A tryptophan in a short loop between two helices marks the binding site on this target, an HTH cro/C1-type domain-containing protein. The binder was an antibody Fv.

Target sequence: MNANQVRQYRQIKGWSQQELAQRIEVARQTINLIENNRYNPTLLLCIKLAHALDTDLNSLFWQGNEHEQITE

Starting Fv: VH: QVQLQQSGPRLVRPSQTLSLTCAISGDSAGLTSPPSSWIRQSPSRGLEWLGRTYYSNRWRNYYAVSVKSRITVNPDTSRNQFTLQLNSVTPEDTALYYCARITVPPDTDRIEFYWGQGTLVTVSS VL: QSALTQPASVSGSPGQSITISCTGTSSDGERFGIISWYQQHPDKAPKVLLYDDSERASGVSSRFSGSKSGNTASLTISGLQAEDQADYHCSSDTSNNLYVFGGGTKLTVL

Here is the predicted structure of the unmutated complex.
């Protein structure tokens, strides 16, 4: 259901979909499907993505964090 | 269109700090993304990547092993610039210095590459 | 010393094809990474030709092609033209978030 931030973090790195795919050893189409919310990656693949993109799982996959401020 | 304009001294004395600035224009994304890099070129060493910086949840810095102990790349977001500082220079640091950036336009998966004009820095007494 | 080895020079005649090699020789445990190729004419900044091992940058002729196998990457220029005379550099974006350039190759078009 929830979108992810993989495209945004990939663009921060200055990487193409092909480059990200090569680094985590998947097909370019797999990256495209993940970015368009058409493929539910395994936990292992999510971890590979977070490591490659210099971020964490919450930043990549916790949709809505950017819109909801912690009021504490 | 993204343009990179370099500035800084052409002559630096041994043991001093080399400081160069790269100003970015034509890119609404600013300094945080994409990565900003420094590269130098000399006849004896060819092209040599020195380091890069970018923002991903925090500022990230990656430096070539050969200069890691002496180099800092500093962003200045208020002026849309980033600087190279190389400490304790020797004549071996004499080179043509370039800044560079890579962008991924939002409507394509193609990568665009931008280089500054180059700054020849001589390290000598 | 560069972690990537290129021939110092290559030459060819107009219309011929030439290949420039780029071989990874790291002693620090770095893996042979994602390869880019740059063209540099005298007194100018490098210009990217290929990235992601074999993808042509915008506006680059299909005469330029790239491949990678094991620790060796190759740039092939077909239909050699006078304006191809330049320095050619390979680079590797390694798995350690480091970037390295090869020593460069001077191409002479005879």
């Amino acid at each position: 259901m929830n979108a992810n931030q993989v495209r945004q973090y990939r663009q921060i790195k200055g990487w193409s979909q092909q480059e990200l795919a090569q680094r985590i050893e998947v097909a370019r189409q797999t990256i495209n499907l993940i970015e368009n919310n058409r493929y539910n990656p395994t936990l292992l693949l999510c971890i590979k993505l977070a490591h490659a993109l210099d971020t964490d799982l919450n930043s990549l996959f916790w949709q809505g964090n950017e819109h909801e401020q912690i009021t504490e | 269109q993204v343009q990179l304009q370099q500035s800084g001294p052409r002559l630096v004395r041994p043991s001093q700090t080399l400081s160069l600035t790269c100003a970015i224009s034509g890119d609404s994304a600013g300094l945080t993304s994409p990565p900003s890099s420094w590269i130098r070129q000399s006849p004896s060493r060819g092209l040599e990547w020195l380091g890069r910086t970018y923002y991903s949840n925090r500022w990230r810095n990656y430096y070539a092993v050969s200069v890691k102990s002496r180099i800092t790349v500093n962003p200045d977001t208020s002026r849309n610039q980033f600087t190279l500082q190389l400490n304790s220079v020797t004549p071996e640091d004499t080179a043509l210095y370039y800044c560079a950036r890579i962008t991924v336009p939002p409507d394509t998966d193609r990568i665009e590459f931008y280089w500054g004009q180059g700054t020849l820095v001589t390290v000598s007494s | 010393q560069s972690a990537l080895t290129q021939p110092a020079s290559v030459s060819g005649s107009p219309g011929q094809s030439i290949t420039i090699s780029c071989t990874g020789t790291s002693s620090d445990g770095e893996r042979f990474g994602i390869i880019s190729w740059y063209q540099q004419h005298p007194d100018k900044a490098p210009k990217v030709l290929l990235y992601d091992d074999s993808e042509r940058a915008s506006g680059v002729s299909s005469r330029f092609s790239g491949s990678k196998s094991g620790n060796t990457a190759s740039l092939t220029i077909s239909g050699l033209q006078a304006e191809d005379q330049a320095d050619y550099h390979c680079s590797s974006d390694t798995s350690n978030n480091l970037y390295v350039f090869g020593g460069g190759t001077k191409l002479t078009v005879l």

Every structure and binding outcome described here was predicted by computer rather than measured. Numbering is sequential along each chain shown. Antibody residues carry VH or VL, and unprefixed residues belong to the target.

The first variant, VL Ile34→Leu in CDR-L1, scored above the starting design. Isoleucine had rested against Glu19 and Gln22 on a target helix. Leucine kept those contacts, reached Gln18 and made a backbone hydrogen bond to Glu19. The VL Phe32 backbone also bonded to Gln22, while VL Asp93 lost its salt bridge with Arg23 and its close approach to the like-charged Glu19. Moving the side-chain branch outward probably suited the helix surface. This variant became the current lead.

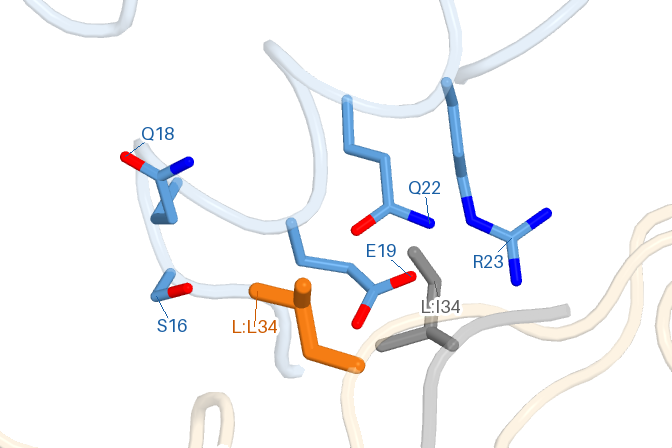
VL Ile34→Leu, with the old side chain gray, the new one orange, and target residues including Gln18, Glu19 and Gln22 blue. Dashes in these pictures mark polar contacts in a single prediction; the text counts only contacts that most of the models share.

VL Asp52→Glu with VL Asn97→Gln ranked far lower than the current lead. Each side chain grew by a methylene yet kept its hydrogen bond, to Ser16 and Lys13 respectively. The glutamate also met Gln18, and the VL Leu34 backbone lost its bond to Glu19. These modest shifts hardly explained so large a drop.

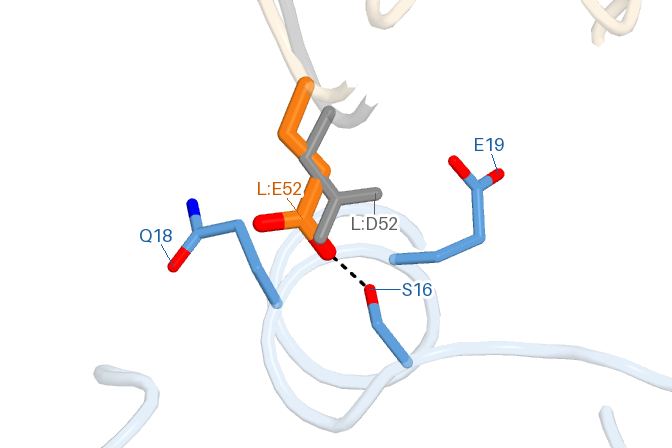
VL Asp52→Glu beside Ser16, Gln18 and Glu19.

Combining VH Val104→Leu and VL Leu34→Asp was predicted to impair binding severely. The CDR-H3 valine had lain against Gln11, Gly14 and Trp15, and the leucine against Gln18, Glu19 and Gln22. The new complex could not be modelled reliably. A carboxylate beside Glu19 may have been repelled, although crowding from the larger VH residue was also possible.

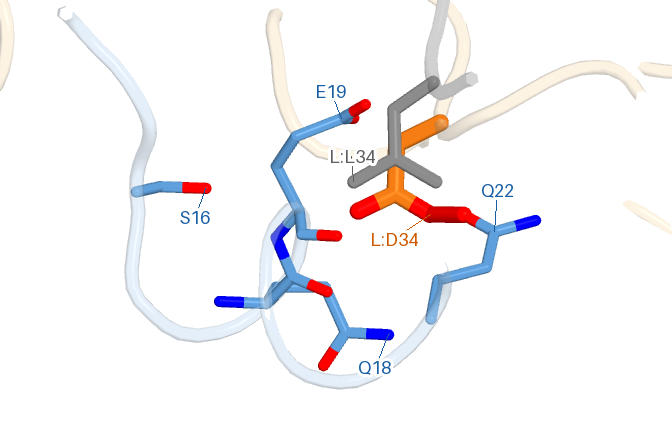
VL Leu34→Asp with Gln18, Glu19 and Gln22.

With VL Gly33→Gln and VL Ser95→Tyr, the modelled interaction got much weaker. The glycine had only grazed Glu19 and Gln22, and the serine Arg23. Added bulk might have been hard to accommodate, but no trustworthy binding geometry emerged to show which replacement mattered.

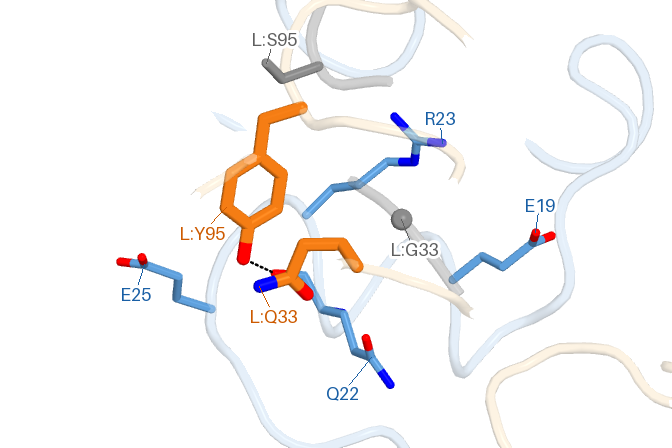
VL Gly33→Gln and VL Ser95→Tyr near Glu19, Gln22 and Arg23.

VH Ser56→Tyr plus VL Asp93→Leu scored far below the current lead. The CDR-H2 serine had hydrogen-bonded to the Asp54 backbone, while the CDR-L3 aspartate sat at the fringe of Trp15 and Arg23. The variant's placement was uncertain, so an oversized ring or a lost charge near Arg23 remained conjectures.

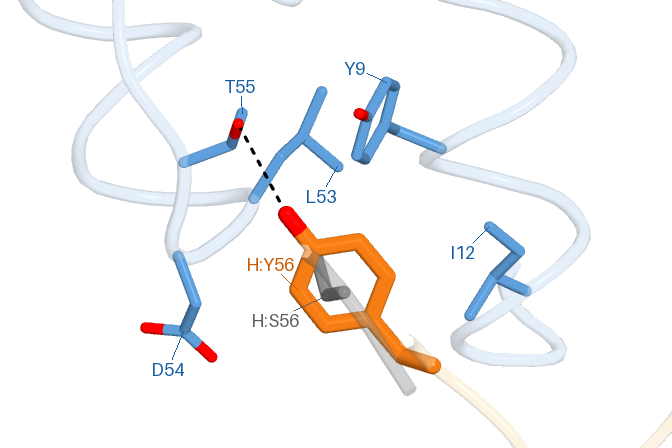
VH Ser56→Tyr among Tyr9, Ile12 and Asp54.

Predicted binding was essentially unchanged by VL Arg31→Lys with VL Asp52→Ser. Lysine preserved the salt bridge to Glu25, and serine kept the hydrogen bond to Ser16 while removing a negative charge near Glu19. Any relief may have been offset by lost packing between VH Val104 and Trp15 and between VL Leu34 and Gln22. Neither replacement was kept.

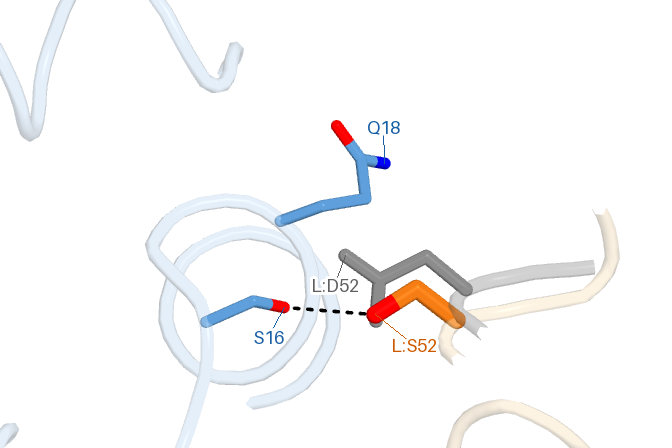
VL Asp52→Ser next to Ser16 and Gln18.

VH Ile102→Asn, alone in CDR-H3, ranked about level with the current lead. Isoleucine had covered Gly14 in the target loop, whereas asparagine scarcely reached it. That small nonpolar contact apparently contributed little.

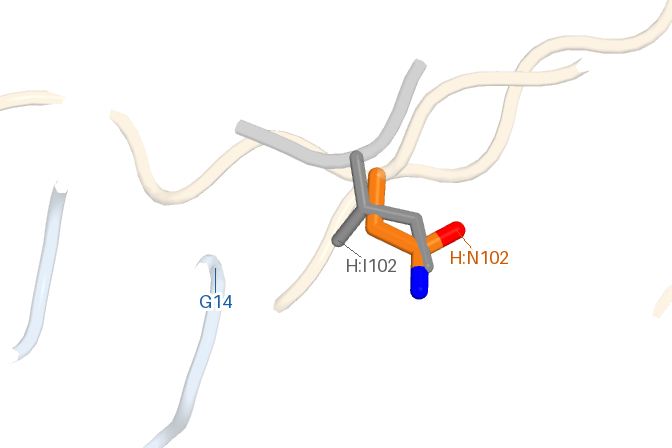
VH Ile102→Asn opposite Gly14.

The variant carrying VH Tyr54→Thr and VL Leu34→Val ranked much lower. The tyrosine had leaned on Ile12 and Lys13 and hydrogen-bonded to Lys13 and Asp54, while the leucine spanned Gln18, Glu19 and Gln22. Shorter, β-branched side chains plausibly loosened both patches at once, though there was no dependable model to confirm it.

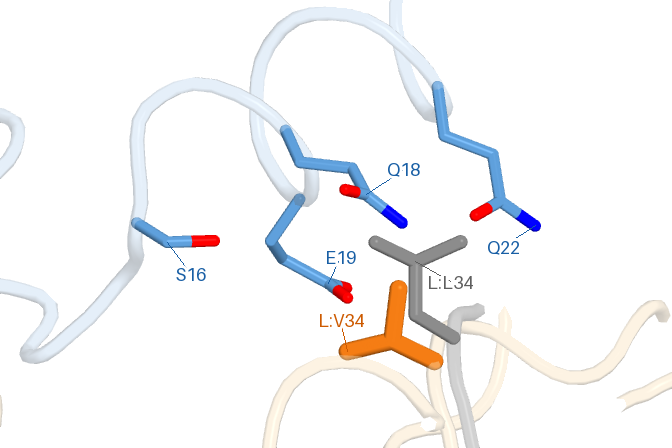
VL Leu34→Val facing Gln18, Glu19 and Gln22.

VL Gly33→Tyr together with VL Leu34→His weakened the modelled interaction. Tyrosine added packing against Gln22 and Arg23, and histidine hydrogen-bonded to Gln18, Glu19 and Gln22 but no longer packed against Glu19. Bonds from the VL Phe32 backbone to Gln22 and from VL Asn97 to Lys13 disappeared. Polar groups must shed water to pair at an interface, so the new bonds may not have repaid those losses.

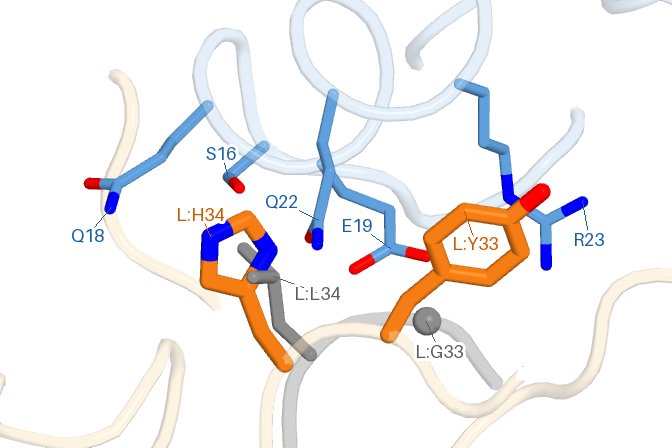
VL Leu34→His and VL Gly33→Tyr along Gln18, Glu19, Gln22 and Arg23.

VH Asp109→Glu and VL Thr94→Tyr left the ranking about where it was. The CDR-H3 aspartate had formed a salt bridge with Arg10 and touched Gln17, while glutamate held no consistent contact. The backbone bond from VL position 94 to Arg23 survived, as main-chain bonds often do, and the VL Asp93 backbone gained a bond to Arg23, perhaps in compensation. The current lead stayed.

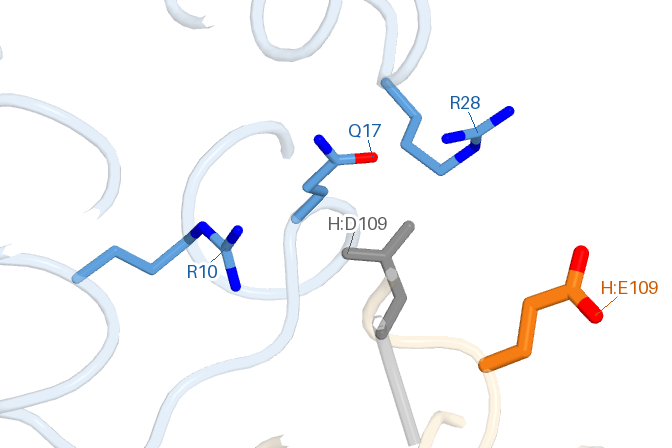
VH Asp109→Glu with Arg10, Gln17 and Arg28.

Pairing VH Ile111→Leu with VL Gly33→Ile was predicted to improve binding. The VH residue sat against Ser16 as before, but the new VL isoleucine packed against Glu19 and Arg23, where glycine had offered almost nothing. VL Arg31 gained a bond to the Arg23 backbone, and VL Asp93 moved against Glu19 despite their like charges. VH Val104 lost Trp15, and the backbone bonds from VL Phe32 and VL Leu34 went too. Covering the aliphatic stems of charged residues seemed the likeliest benefit, although neither replacement was tested alone. Both were carried forward.

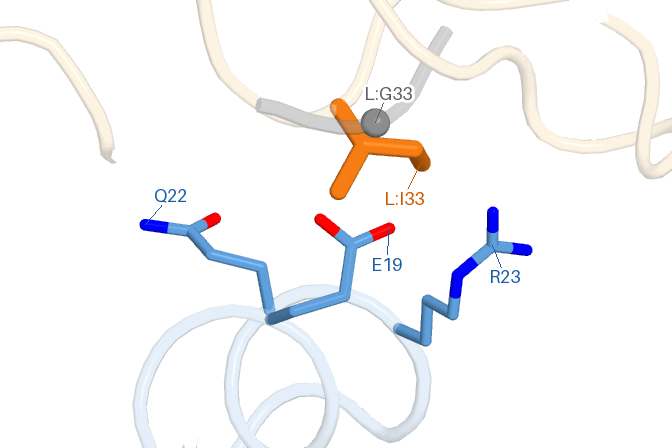
VL Gly33→Ile beside Glu19, Gln22 and Arg23.

With VH Pro34→Gly and VH Ser56→Val, the modelled interaction got stronger. Valine gave up serine's hydrogen bonds to the Leu53 and Asp54 backbone and nestled against Tyr9, Ile12 and Asp54, a partly hydrophobic surface that may suit a compact nonpolar group. The CDR-H1 glycine, like the proline, made only glancing contact, but neighbouring VH Pro35 now reached Gly14. VH Tyr62 lost its bond to Asp54. Better packing or a freer loop could have been responsible, and the pair entered the current lead.

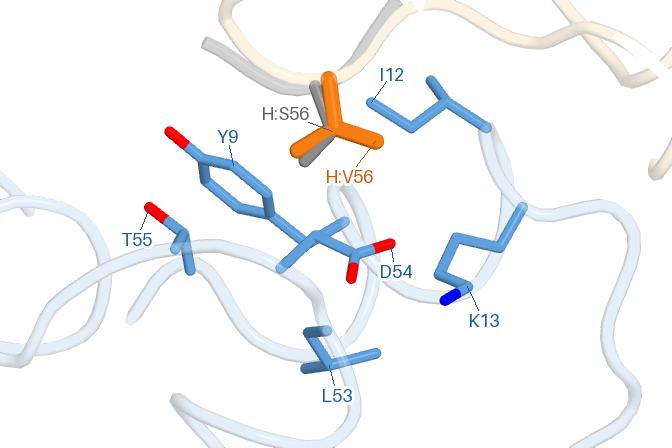
VH Ser56→Val among Tyr9, Ile12, Leu53 and Asp54.

VH Ile102→Met with VH Asp109→Asn scored far below this new lead. Methionine still lay against Gly14. Asparagine retained the Gln17 contacts but lost the packing on Ser16 and the salt bridges that aspartate made here with Arg10 and Arg28. VL Asp93 also lost its bridge to Arg23, while VL Ile33 picked up contact with Glu19. Losing the charge was a plausible cause, but the earlier glutamate had surrendered its contacts without a net penalty, so methionine could not be excluded.

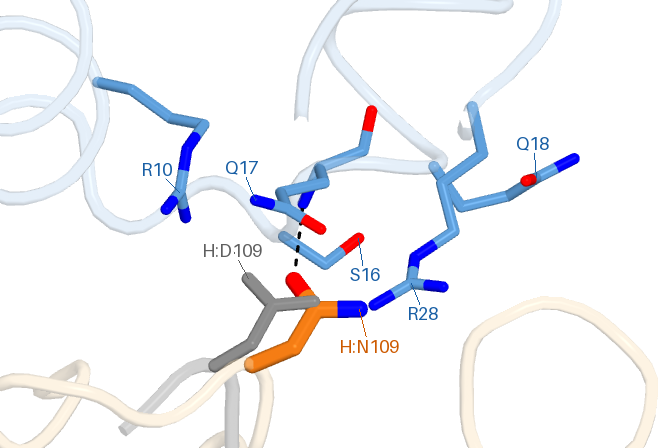
VH Asp109→Asn near Arg10, Ser16, Gln17 and Arg28.

VH Gly30→Ser made no appreciable difference to predicted binding. Neither residue engaged the target consistently from this part of CDR-H1.

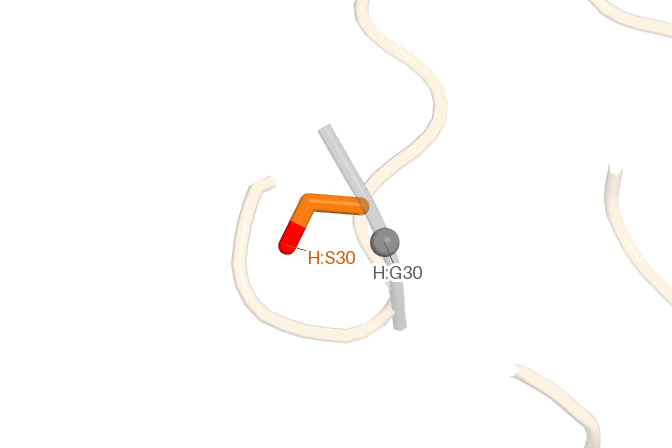
VH Gly30→Ser, with no target residue near enough to draw.

Introducing VH Ser33→Asp and VH Pro106→Asp gave a rank similar to the current lead's. VH position 33 still only brushed Gln11 and Ile12. VH position 106, previously just touching Gln11, also approached Arg7 but formed no salt bridge. VL Ile33 gained contact with Glu19, yet the added charges probably stayed too exposed to matter.

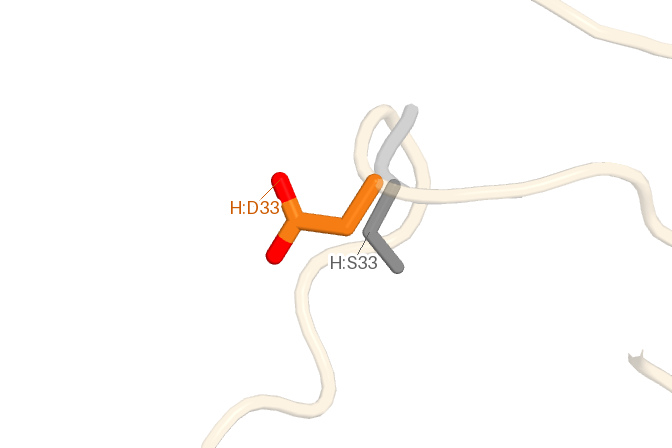
VH Ser33→Asp, without any target residue in drawing range.

VH Ile102→Val scored on a par with the current lead. The shorter side chain still met Gly14, and, as with asparagine, the result suggested that isoleucine's full bulk was unnecessary.

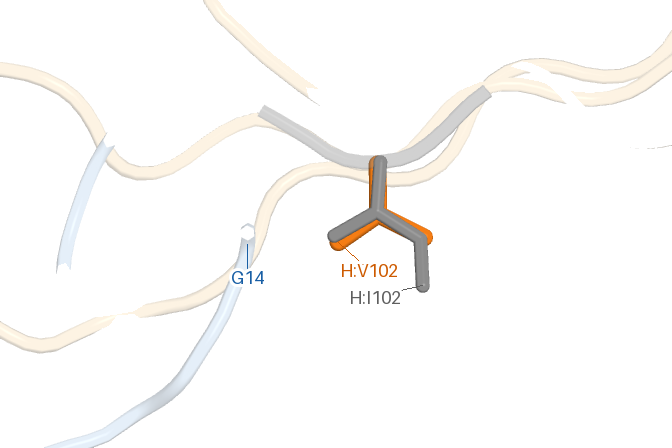
VH Ile102→Val next to Gly14.

The modelled interaction held steady with VH Ser33→Trp and VH Leu111→Ser. Tryptophan settled onto Gln11 and Ile12, which serine had merely skimmed, while the new serine largely withdrew from Ser16. VH Gly34 gained a main-chain bond with Ile12, VH Val56 reached Lys13 and VH Val104 regained Trp15. However, VH Pro35 left Lys13 and Gly14, and VH Tyr54 lost its bond to Lys13. Gains and losses seemed to cancel, and the pair was not retained.

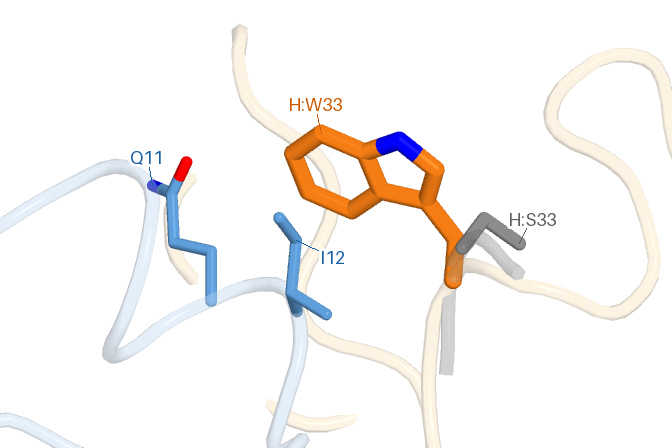
VH Ser33→Trp beside Gln11 and Ile12.

VH Tyr54→Leu ranked about the same as the current lead. Leucine stayed against Lys13 but gave up tyrosine's hydrogen bonds to Lys13 and Asp54 and its packing on Asp54. Framework VH Tyr62 bonded to Asp54 instead, which may explain why a sizeable nonpolar side chain sufficed.

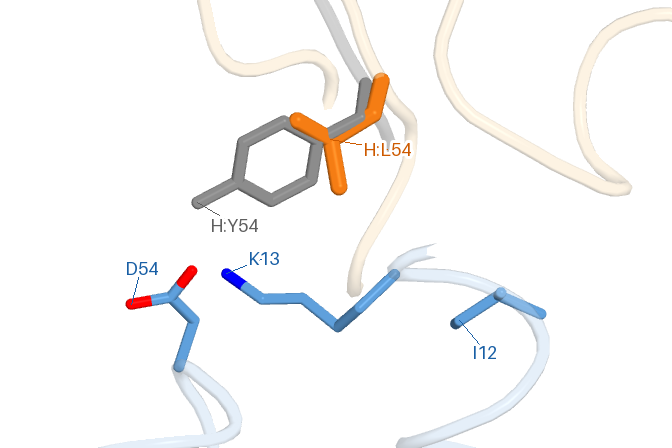
VH Tyr54→Leu with Ile12, Lys13 and Asp54.

The best design overall carried VH Pro34→Gly, VH Ser56→Val, VH Ile111→Leu, VL Gly33→Ile and VL Ile34→Leu. It ranked far higher than the start, and its interface was predicted with confidence.

Final Fv: VH: QVQLQQSGPRLVRPSQTLSLTCAISGDSAGLTSGPSSWIRQSPSRGLEWLGRTYYVNRWRNYYAVSVKSRITVNPDTSRNQFTLQLNSVTPEDTALYYCARITVPPDTDRLEFYWGQGTLVTVSS VL: QSALTQPASVSGSPGQSITISCTGTSSDGERFILISWYQQHPDKAPKVLLYDDSERASGVSSRFSGSKSGNTASLTISGLQAEDQADYHCSSDTSNNLYVFGGGTKLTVL

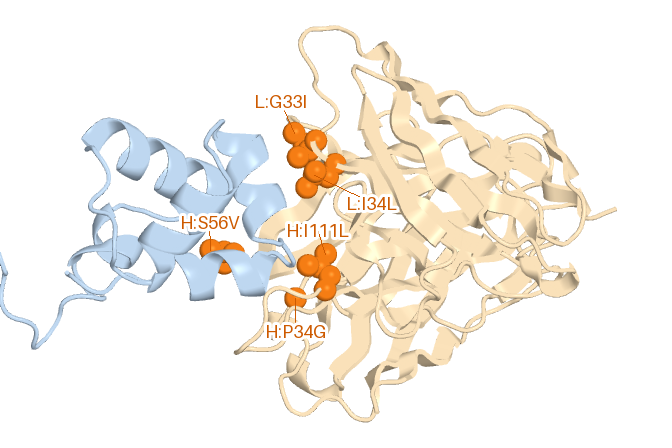
The final complex, with the target pale blue, the Fv pale orange and side chains that differ from the start as orange spheres.

For this target, the predictions favored medium-sized aliphatic side chains on both sides of the tryptophan loop. On the helix bearing Gln18, Glu19, Gln22 and Arg23, that meant VL Leu34, the only gain traced to a single replacement, beside VL Ile33. Against Tyr9, Ile12 and Asp54 it meant VH Val56, introduced along with VH Gly34, with tyrosine or leucine at VH position 54 covering Lys13. VH Pro35, VH Val104 and VH Leu111 lined the loop itself. The favored design also kept charged partners for the target's arginines, VH Asp109 for Arg10 and Arg28 and VL Asp93 for Arg23, and a short hydrogen-bonding residue at VL position 52 for Ser16.

VH positions 30, 33 and 106 tolerated the replacements tried, and VH position 102 accepted valine or asparagine. With the caution that these came from paired replacements, the predictions argued against polar or shorter residues at VL position 34, glutamine or tyrosine at VL position 33, tyrosine at VH position 56, lengthening VL Asp52, and neutralizing VH Asp109 or VL Asp93.